Student: A phenylalanine sits on a helix at this site, beside a hydrophobic patch ringed by charges. The target is a bacterial NYN domain-containing protein: MTTKVNILIDGGFFWQCFKKANKRNPQPADVVKTVGDVMTLVRNKTNGETEDILFRVFYYDCRPFGGEIKDTTGKIINYSASSGYAMKNKYLDTLCSMDRFALRLGELSFTGWKQDIYSKQMKPDFKQKSVDMKFGLDMATMATKRSVDKIVLIAGDSDFIAPIKFARKEGLLIYLYPLGNPIKQSLRGHCDYVLK

The starting minibinder is: MKEILLELFKILEEKGLSIDDGKALNAIFEFMLKNNTAAVRSFLATSSSDDSVAKLDRALKAYKAGKSEEEVLAELS

In silico complex, binder last:
């Protein structure tokens, strides 16, 4: 008997955790390696009871902000000219082109300037829109349609607890892969497995 | 069906939540878990997440603006 597995990746969580652990930005090959590691760990938990197959990887993120913003001194800053803008777009474009990958995008909006508590410098405040809602609604759709049997979440946000409870009530197995981050007991307690 | 979705919007308005707020995700799913209605499941089954987020956003904004129940629910179709 085969079971289908989706892997849902919170892109911001993955990027931040990867940078912290490796002291460099991730590349698409690092995402591929992580997917392979996840499938090995899932199959270890299954211990031969079923044949687990990767169905699709969903990567949730926003494209970098590319507009022009006037800073607090009146100077125009063009974010599309930065190497970070080009690098992040190339990263996302490559992920989008890969077999069995789906890129799921929210929108990044500029919400003003805020002072960094430590440096006292004014820094732009960007907010992600729709990303977490798309993540949660995709889980619900997968669960109600039974398009897959297992969902692996590469995430750590407690805001996903209720979507997890919903998916489990619909009969899916929910795995959490927290990428070495500490996880709250409340989040752990709602997942069928936590992968190390 | 219609009544359940309007009740959800009432809860989101009372909590001051927009669809873009991460706390709205948790509120929506706690509501769905409590009610587990055919209307909620039908909505999820007939829409992609992109369509569902956009429709919920428009409907909630119409609700907060005081639009009629018919106008609010029309945004979900």
């Amino acid at each position: 008997m085969t079971t289908k597995v989706n892997i849902l990746i919170d892109g911001g969580f993955f990027w931040q955790c990867f940078k912290k652990a490796n002291k460099r930005n991730p590349q698409p090959a690092d995402v591929v390696k992580t997917v392979g590691d996840v499938m090995t760990l899932v199959r270890n938990k299954t211990n031969g009871e079923t044949e687990d197959i990767l169905f699709r990887v969903f990567y949730y993120d926003c494209r970098p902000f590319g507009g022009e913003i006037k800073d607090t001194t009146g100077k125009i800053i063009n974010y599309s000219a930065s190497s970070g803008y080009a690098m992040k777009n190339k990263y996302l474009d490559t992920l989008c082109s890969m077999d069995r990958f789906a890129l799921r995008l929210g929108e990044l909006s500029f919400t003003g300037w805020k002072q960094d508590i430590y440096s006292k410098q004014m820094k732009p405040d960007f907010k992600q829109k729709s990303v977490d809602m798309k993540f949660g609604l995709d889980m619900a759709t997968m669960a109600t349609k039974r398009s897959v049997d297992k969902i692996v979440l590469i995430a750590g946000d407690s805001d996903f607890i209720a979507p997890i409870k919903f998916a489990r009530k619909e009969g899916l197995l929910i795995y959490l892969y927290p990428l070495g981050n500490p996880i709250k007991q409340s989040l752990r307690g709602h997942c069928d497995y936590v992968l190390k | 069906m219609k009544e359940i979705l309007l009740e959800l919007f009432k809860i989101l308005e009372e909590k001051g939540l927009s669809i873009d707020d991460g706390k709205a995700l948790n509120a929506i799913f706690e509501f769905m878990l409590k009610n587990n209605t055919a209307a909620v499941r039908s909505f999820l089954a007939t829409s992609s997440s992109d369509d569902s987020v956009a429709k919920l956003d428009r409907a909630l904004k119409a609700y907060k603006a005081g639009k009629s129940e018919e106008e609010v629910l029309a945004e979900l179709s």

How do they meet?

Tutor: That phenylalanine is F166; here, residues numbered above 100 are the target's, the rest the binder's. Binder helix 2 covers the patch from M133 to F166, helix 3 reaches K145 and E170, and helix 4 faces R104, K134 and L137. All structures and binding effects are computed, and would need checking by experiment.

Student: What does F29Q/A45W/S49L do?

Tutor: It is predicted to be very damaging. Originally, F29 lies among L137, A140, P163 and F166, A45's backbone hydrogen-bonds to K145, and S49 bonds to R104 and D138. The mutant cannot be placed reliably, and no single substitution can be blamed.

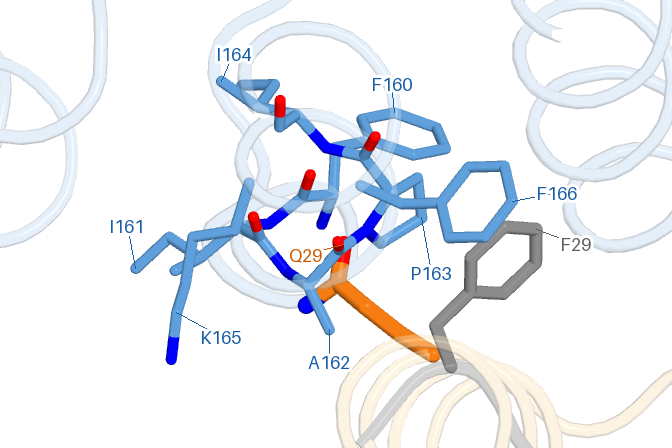
F29Q overlaid on the earlier pose near A162, P163 and F166, with the old side chain gray, the new orange and target residues blue. Each close-up shows one of several predicted models, with close polar atoms joined by dashes; the text goes by what most predictions agree on, which may be fewer bonds.

Student: And I19G/N26A/M32F?

Tutor: Predicted affinity is lower. Glycine removes the loop's hydrophobic contact with M133, and neighbouring D20 leaves K129, suggesting a loosened loop. Position 26 stays peripheral, and position 32 still meets F166.

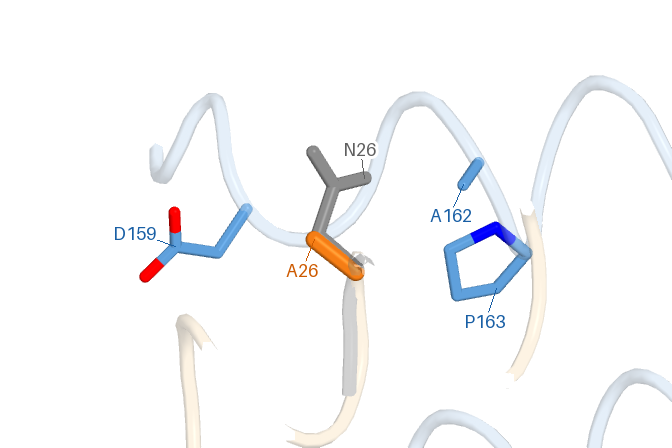
N26A beside D159, A162 and P163.

Student: What about D20Y/F29Y/A45S?

Tutor: This is expected to be a weaker binder. Y20 adds S130 and S45 keeps K145. Y29 hydrogen-bonds to the backbone of G136 and A140 but leaves L137, while E30 loses its salt bridge to K165. A hydroxyl may be costly to bury in this patch.

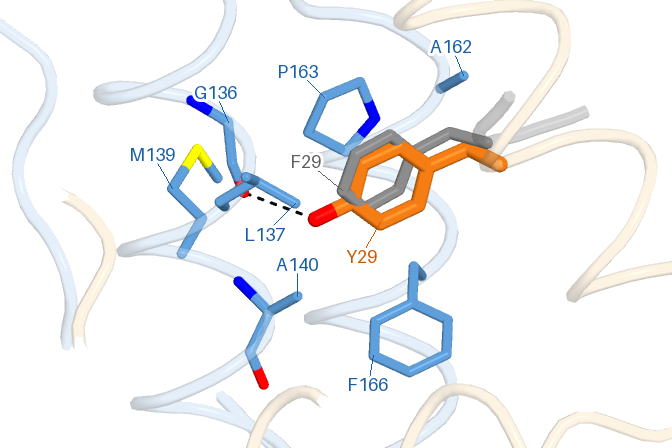
F29Y among G136, L137, A140 and F166.

Student: How does D20H/F29L/L44R fare?

Tutor: Predicted affinity is much lower. H20 gains a hydrogen bond to S130, but L29 loses G136, L137 and A140, and L25 leaves D132 and F160. R44 lies against T144 and K145, replacing a loosely engaged leucine with a positive charge that the lysine may repel.

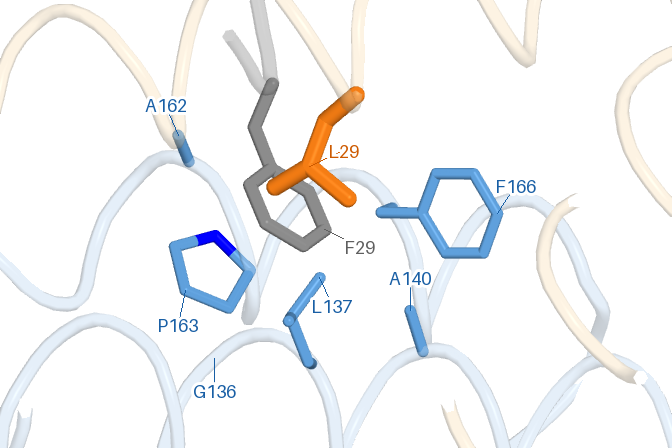
F29L with G136, L137, A140 and F166.

Student: And I19Y/F29L/L44I?

Tutor: The predicted effect is strongly negative. In the incumbent, I19 touches M133, F29 spans the patch and L44 skims A140. Without a dependable model of the mutant complex, contacts cannot explain the drop.

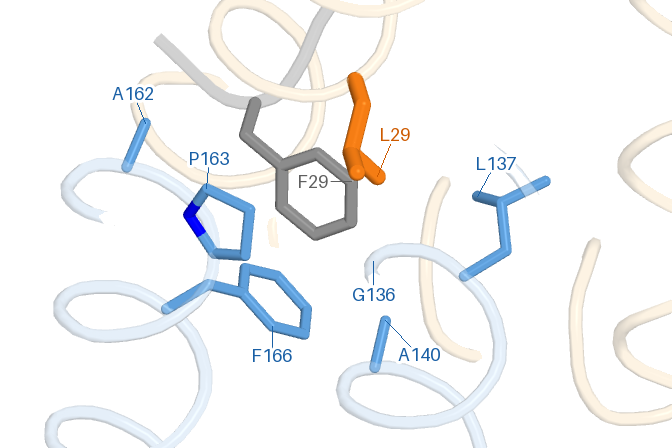
F29L overlaid on the earlier pose near A140, P163 and F166.

Student: What happens with L25I/F29I/S49R?

Tutor: It is predicted to weaken binding greatly. I25 loses P163, I29 retains only A162 and P163, and R49 gives up serine's bonds to R104 and D138 without finding a partner. Arginine may be too bulky there, and shares R104's charge.

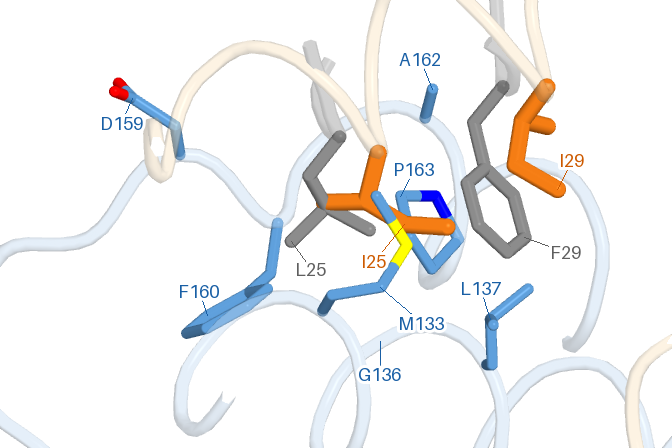
L25I and F29I near M133, L137, A162 and P163.

Student: And N26A/D50E/V53I?

Tutor: This mutant is expected to be a far weaker binder. In helix 4, D50 forms salt bridges with R104 and K134, and V53 nestles against M133, K134 and L137; N26 is marginal. Larger side chains may crowd helix 4, but there is no trustworthy pose to check.

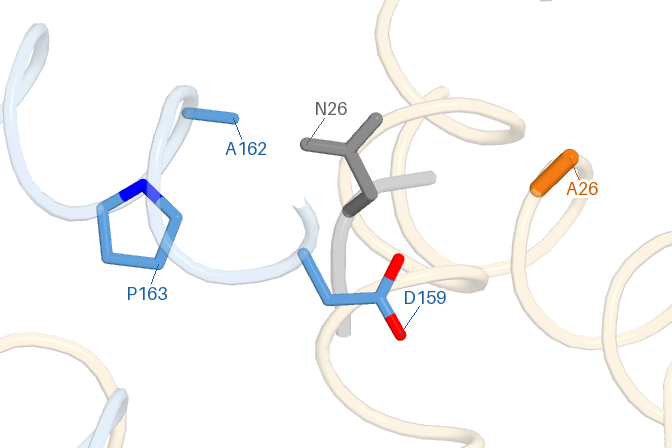
N26A overlaid on the earlier pose beside D159, A162 and P163.

Student: What does G22P/L44I/S52T do?

Tutor: It is predicted to be advantageous, and becomes the incumbent. I44 settles against A140 and T52 against L137, which their predecessors only grazed, so branching near the backbone may fill space better. P22 stays loosely by D159, and S49 trades its R104 bond for bonds to the backbone of L137 and D138.

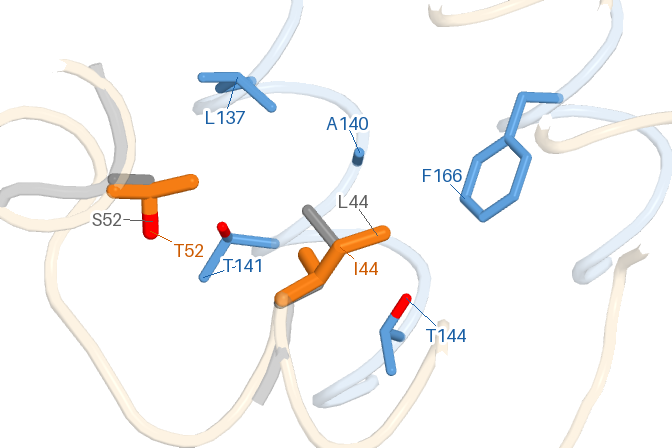
L44I and S52T with L137, A140 and T141.

Student: From there, F29M/M32F/K61R?

Tutor: Predicted affinity is higher, and these substitutions carry forward. M29 keeps A140, A162, P163 and F166 while leaving G136 and L137. F32 stays on F166, which I44 now also reaches; position 61 remains unengaged. Flexible methionine and aromatic F32 may together fit better around F166.

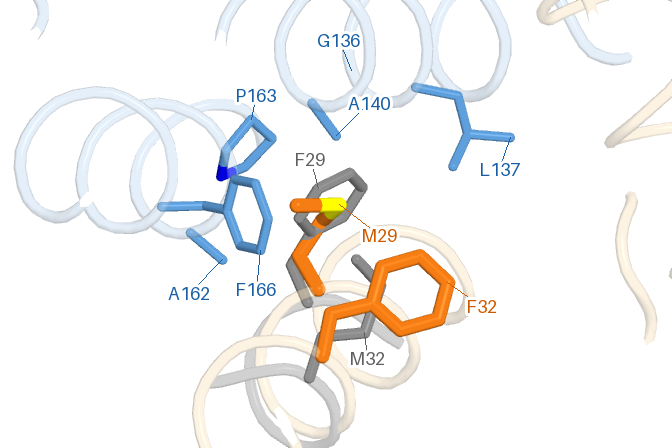
F29M and M32F near A140, P163 and F166.

Student: What about R41H/I44T/A45S?

Tutor: The predicted effect is negative. Along helix 3, H41 reduces the E170 salt bridge to a hydrogen bond, T44 exchanges contact with A140 and F166 for a bond to T144, and S45 loses the backbone bond to K145. The new polar contacts apparently cannot compensate.

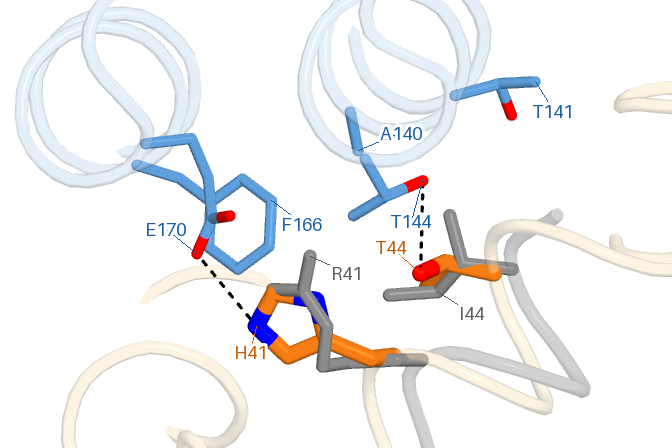
I44T and R41H with A140, T144, F166 and E170.

Student: And L25E/E30L/N36R?

Tutor: That is predicted to be severely damaging. E25 bonds to S130's backbone but abandons G136, F160 and P163, probably because a carboxylate resists burial. L30 forfeits the K165 salt bridge, and M29 loses A140, A162 and F166, although R36 turns a hydrogen bond with E170 into a salt bridge.

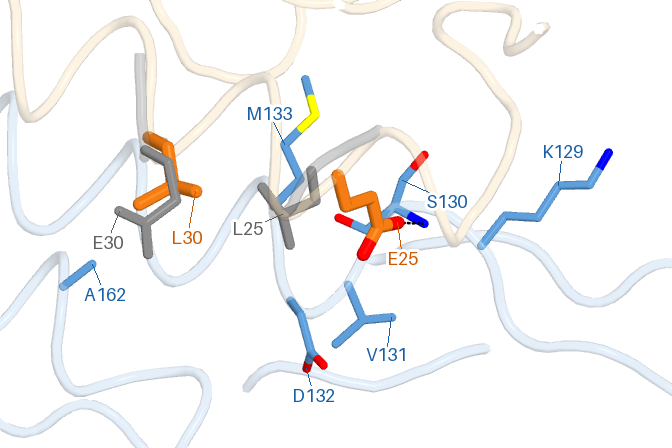
L25E and E30L near S130, M133 and A162, with the old binder overlaid on the new pose.

Student: How about N26S/T52V/V53T?

Tutor: It is predicted to strengthen binding, giving a new incumbent. The contacts do not say why: S26 remains peripheral, V52 loosens from L137 and T53 from M133. Elsewhere, S47 takes over the backbone bond to K145 from A45.

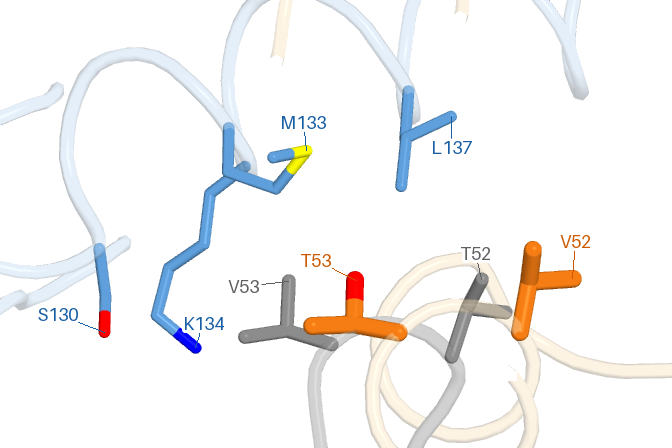
V53T and T52V beside S130, M133, K134 and L137.

Student: And M1H/A38P/Y63R?

Tutor: The predicted effect is positive, so these are kept. None of the positions steadily touches the target, before or after. I19 gains K129 and M133, and P22 gains D159, while L25 sheds D132 and F160. Any benefit is presumably indirect.

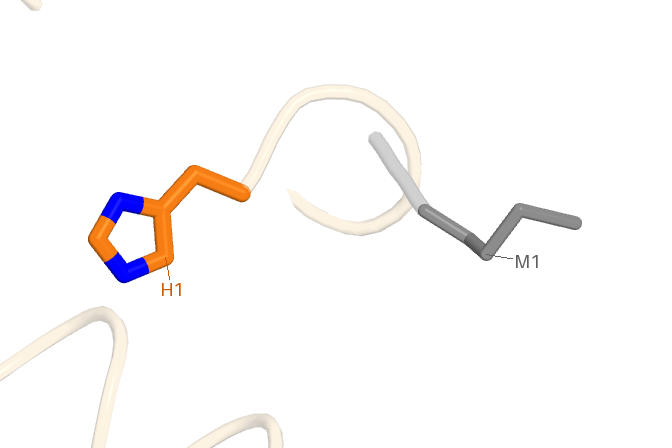
M1H, with the old binder overlaid on the new pose and no target residue close enough to draw.

Student: What does A45D/D50K/D57Q do?

Tutor: It is predicted to weaken binding. D45 adds hydrogen bonds to T144 and K145's backbone, but K50 loses the salt bridges to R104 and K134, and Q57 the one to K129. This basic edge probably prefers acidic partners on helix 4.

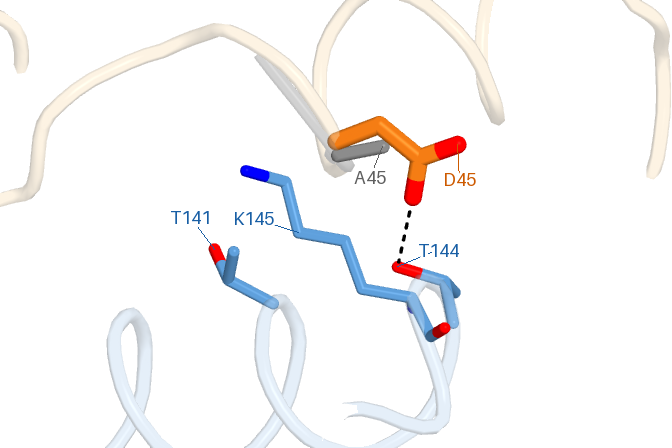
A45D beside T141, T144 and K145.

Student: And L6F/S26A/R61K?

Tutor: Predicted affinity is about the same, and the incumbent stays. Position 6 is off the interface, position 26 still only brushes A162, and K61 keeps a positive charge near K129. D57's salt bridge disappears, suggesting it is dispensable.

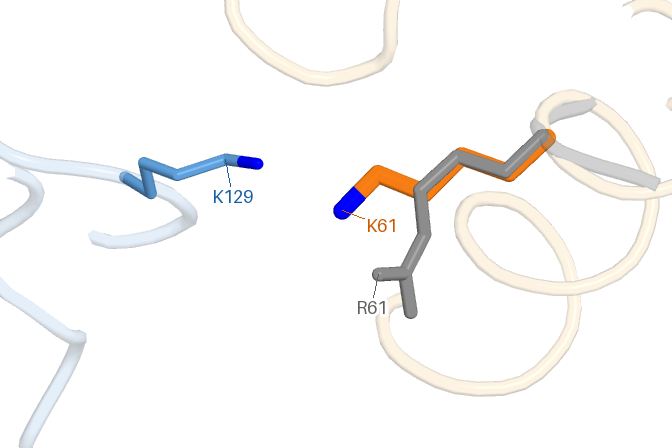
R61K near K129.

Student: What about M29V/A45V/R61T?

Tutor: It is predicted to be tolerated, without displacing the incumbent. V29 keeps A162, P163 and F166 but loses G136, L137 and A140, all reached by M29 in the incumbent. V45 adds T144, and T61 removes the like charge beside K129. Gains may offset losses, or that longer reach may be unnecessary.

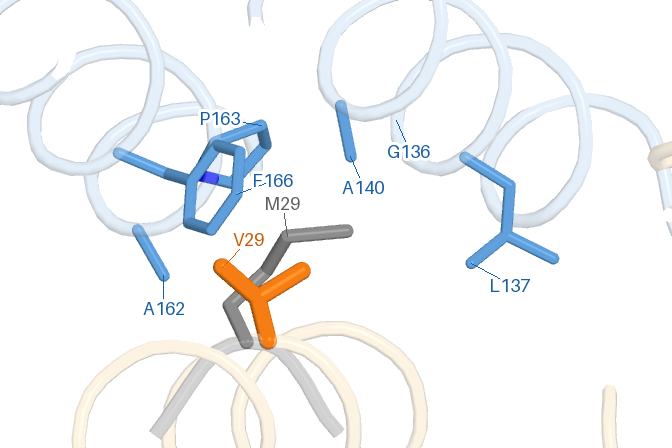
M29V among G136, L137, A140, A162, P163 and F166.

Student: Which design comes out best?

Tutor: The incumbent, expected to be a much stronger binder than the start, carries M1H/G22P/N26S/F29M/M32F/A38P/L44I/S52V/V53T/K61R/Y63R: HKEILLELFKILEEKGLSIDDPKALSAIMEFFLKNNTPAVRSFIATSSSDDVTAKLDRALRARKAGKSEEEVLAELS

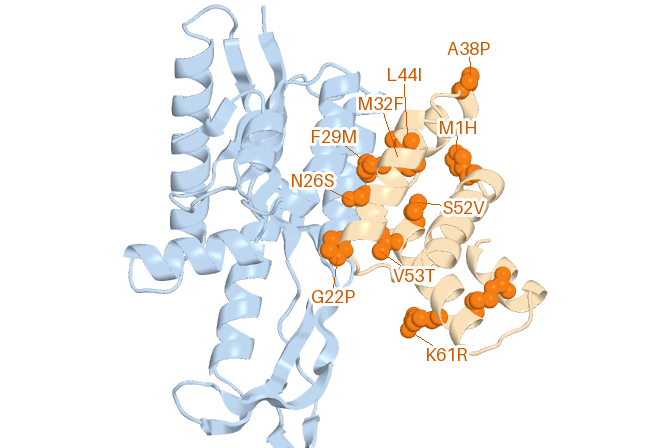
The final complex, with the target pale blue, the binder pale orange and side chains that differ from the start as orange spheres.

Student: So what does this target want?

Tutor: The predictions favor a hydrophobic centre: I19, L25 and I28 around M133, with M29, F32, L33 and I44 around F166. Methionine, phenylalanine and valine all appear workable at 29, although mutants carrying leucine or isoleucine there fare badly. At the rim, they favor R41 opposite E170, small polar S49 by R104 and D138, and acidic D50 against R104 and K134.

They argue against charge at 25, polar side chains at 29 or 44, bulk at 49, glycine at 19, and lengthening D50 or reversing its charge. Because the substitutions always come in groups, each preference remains an inference.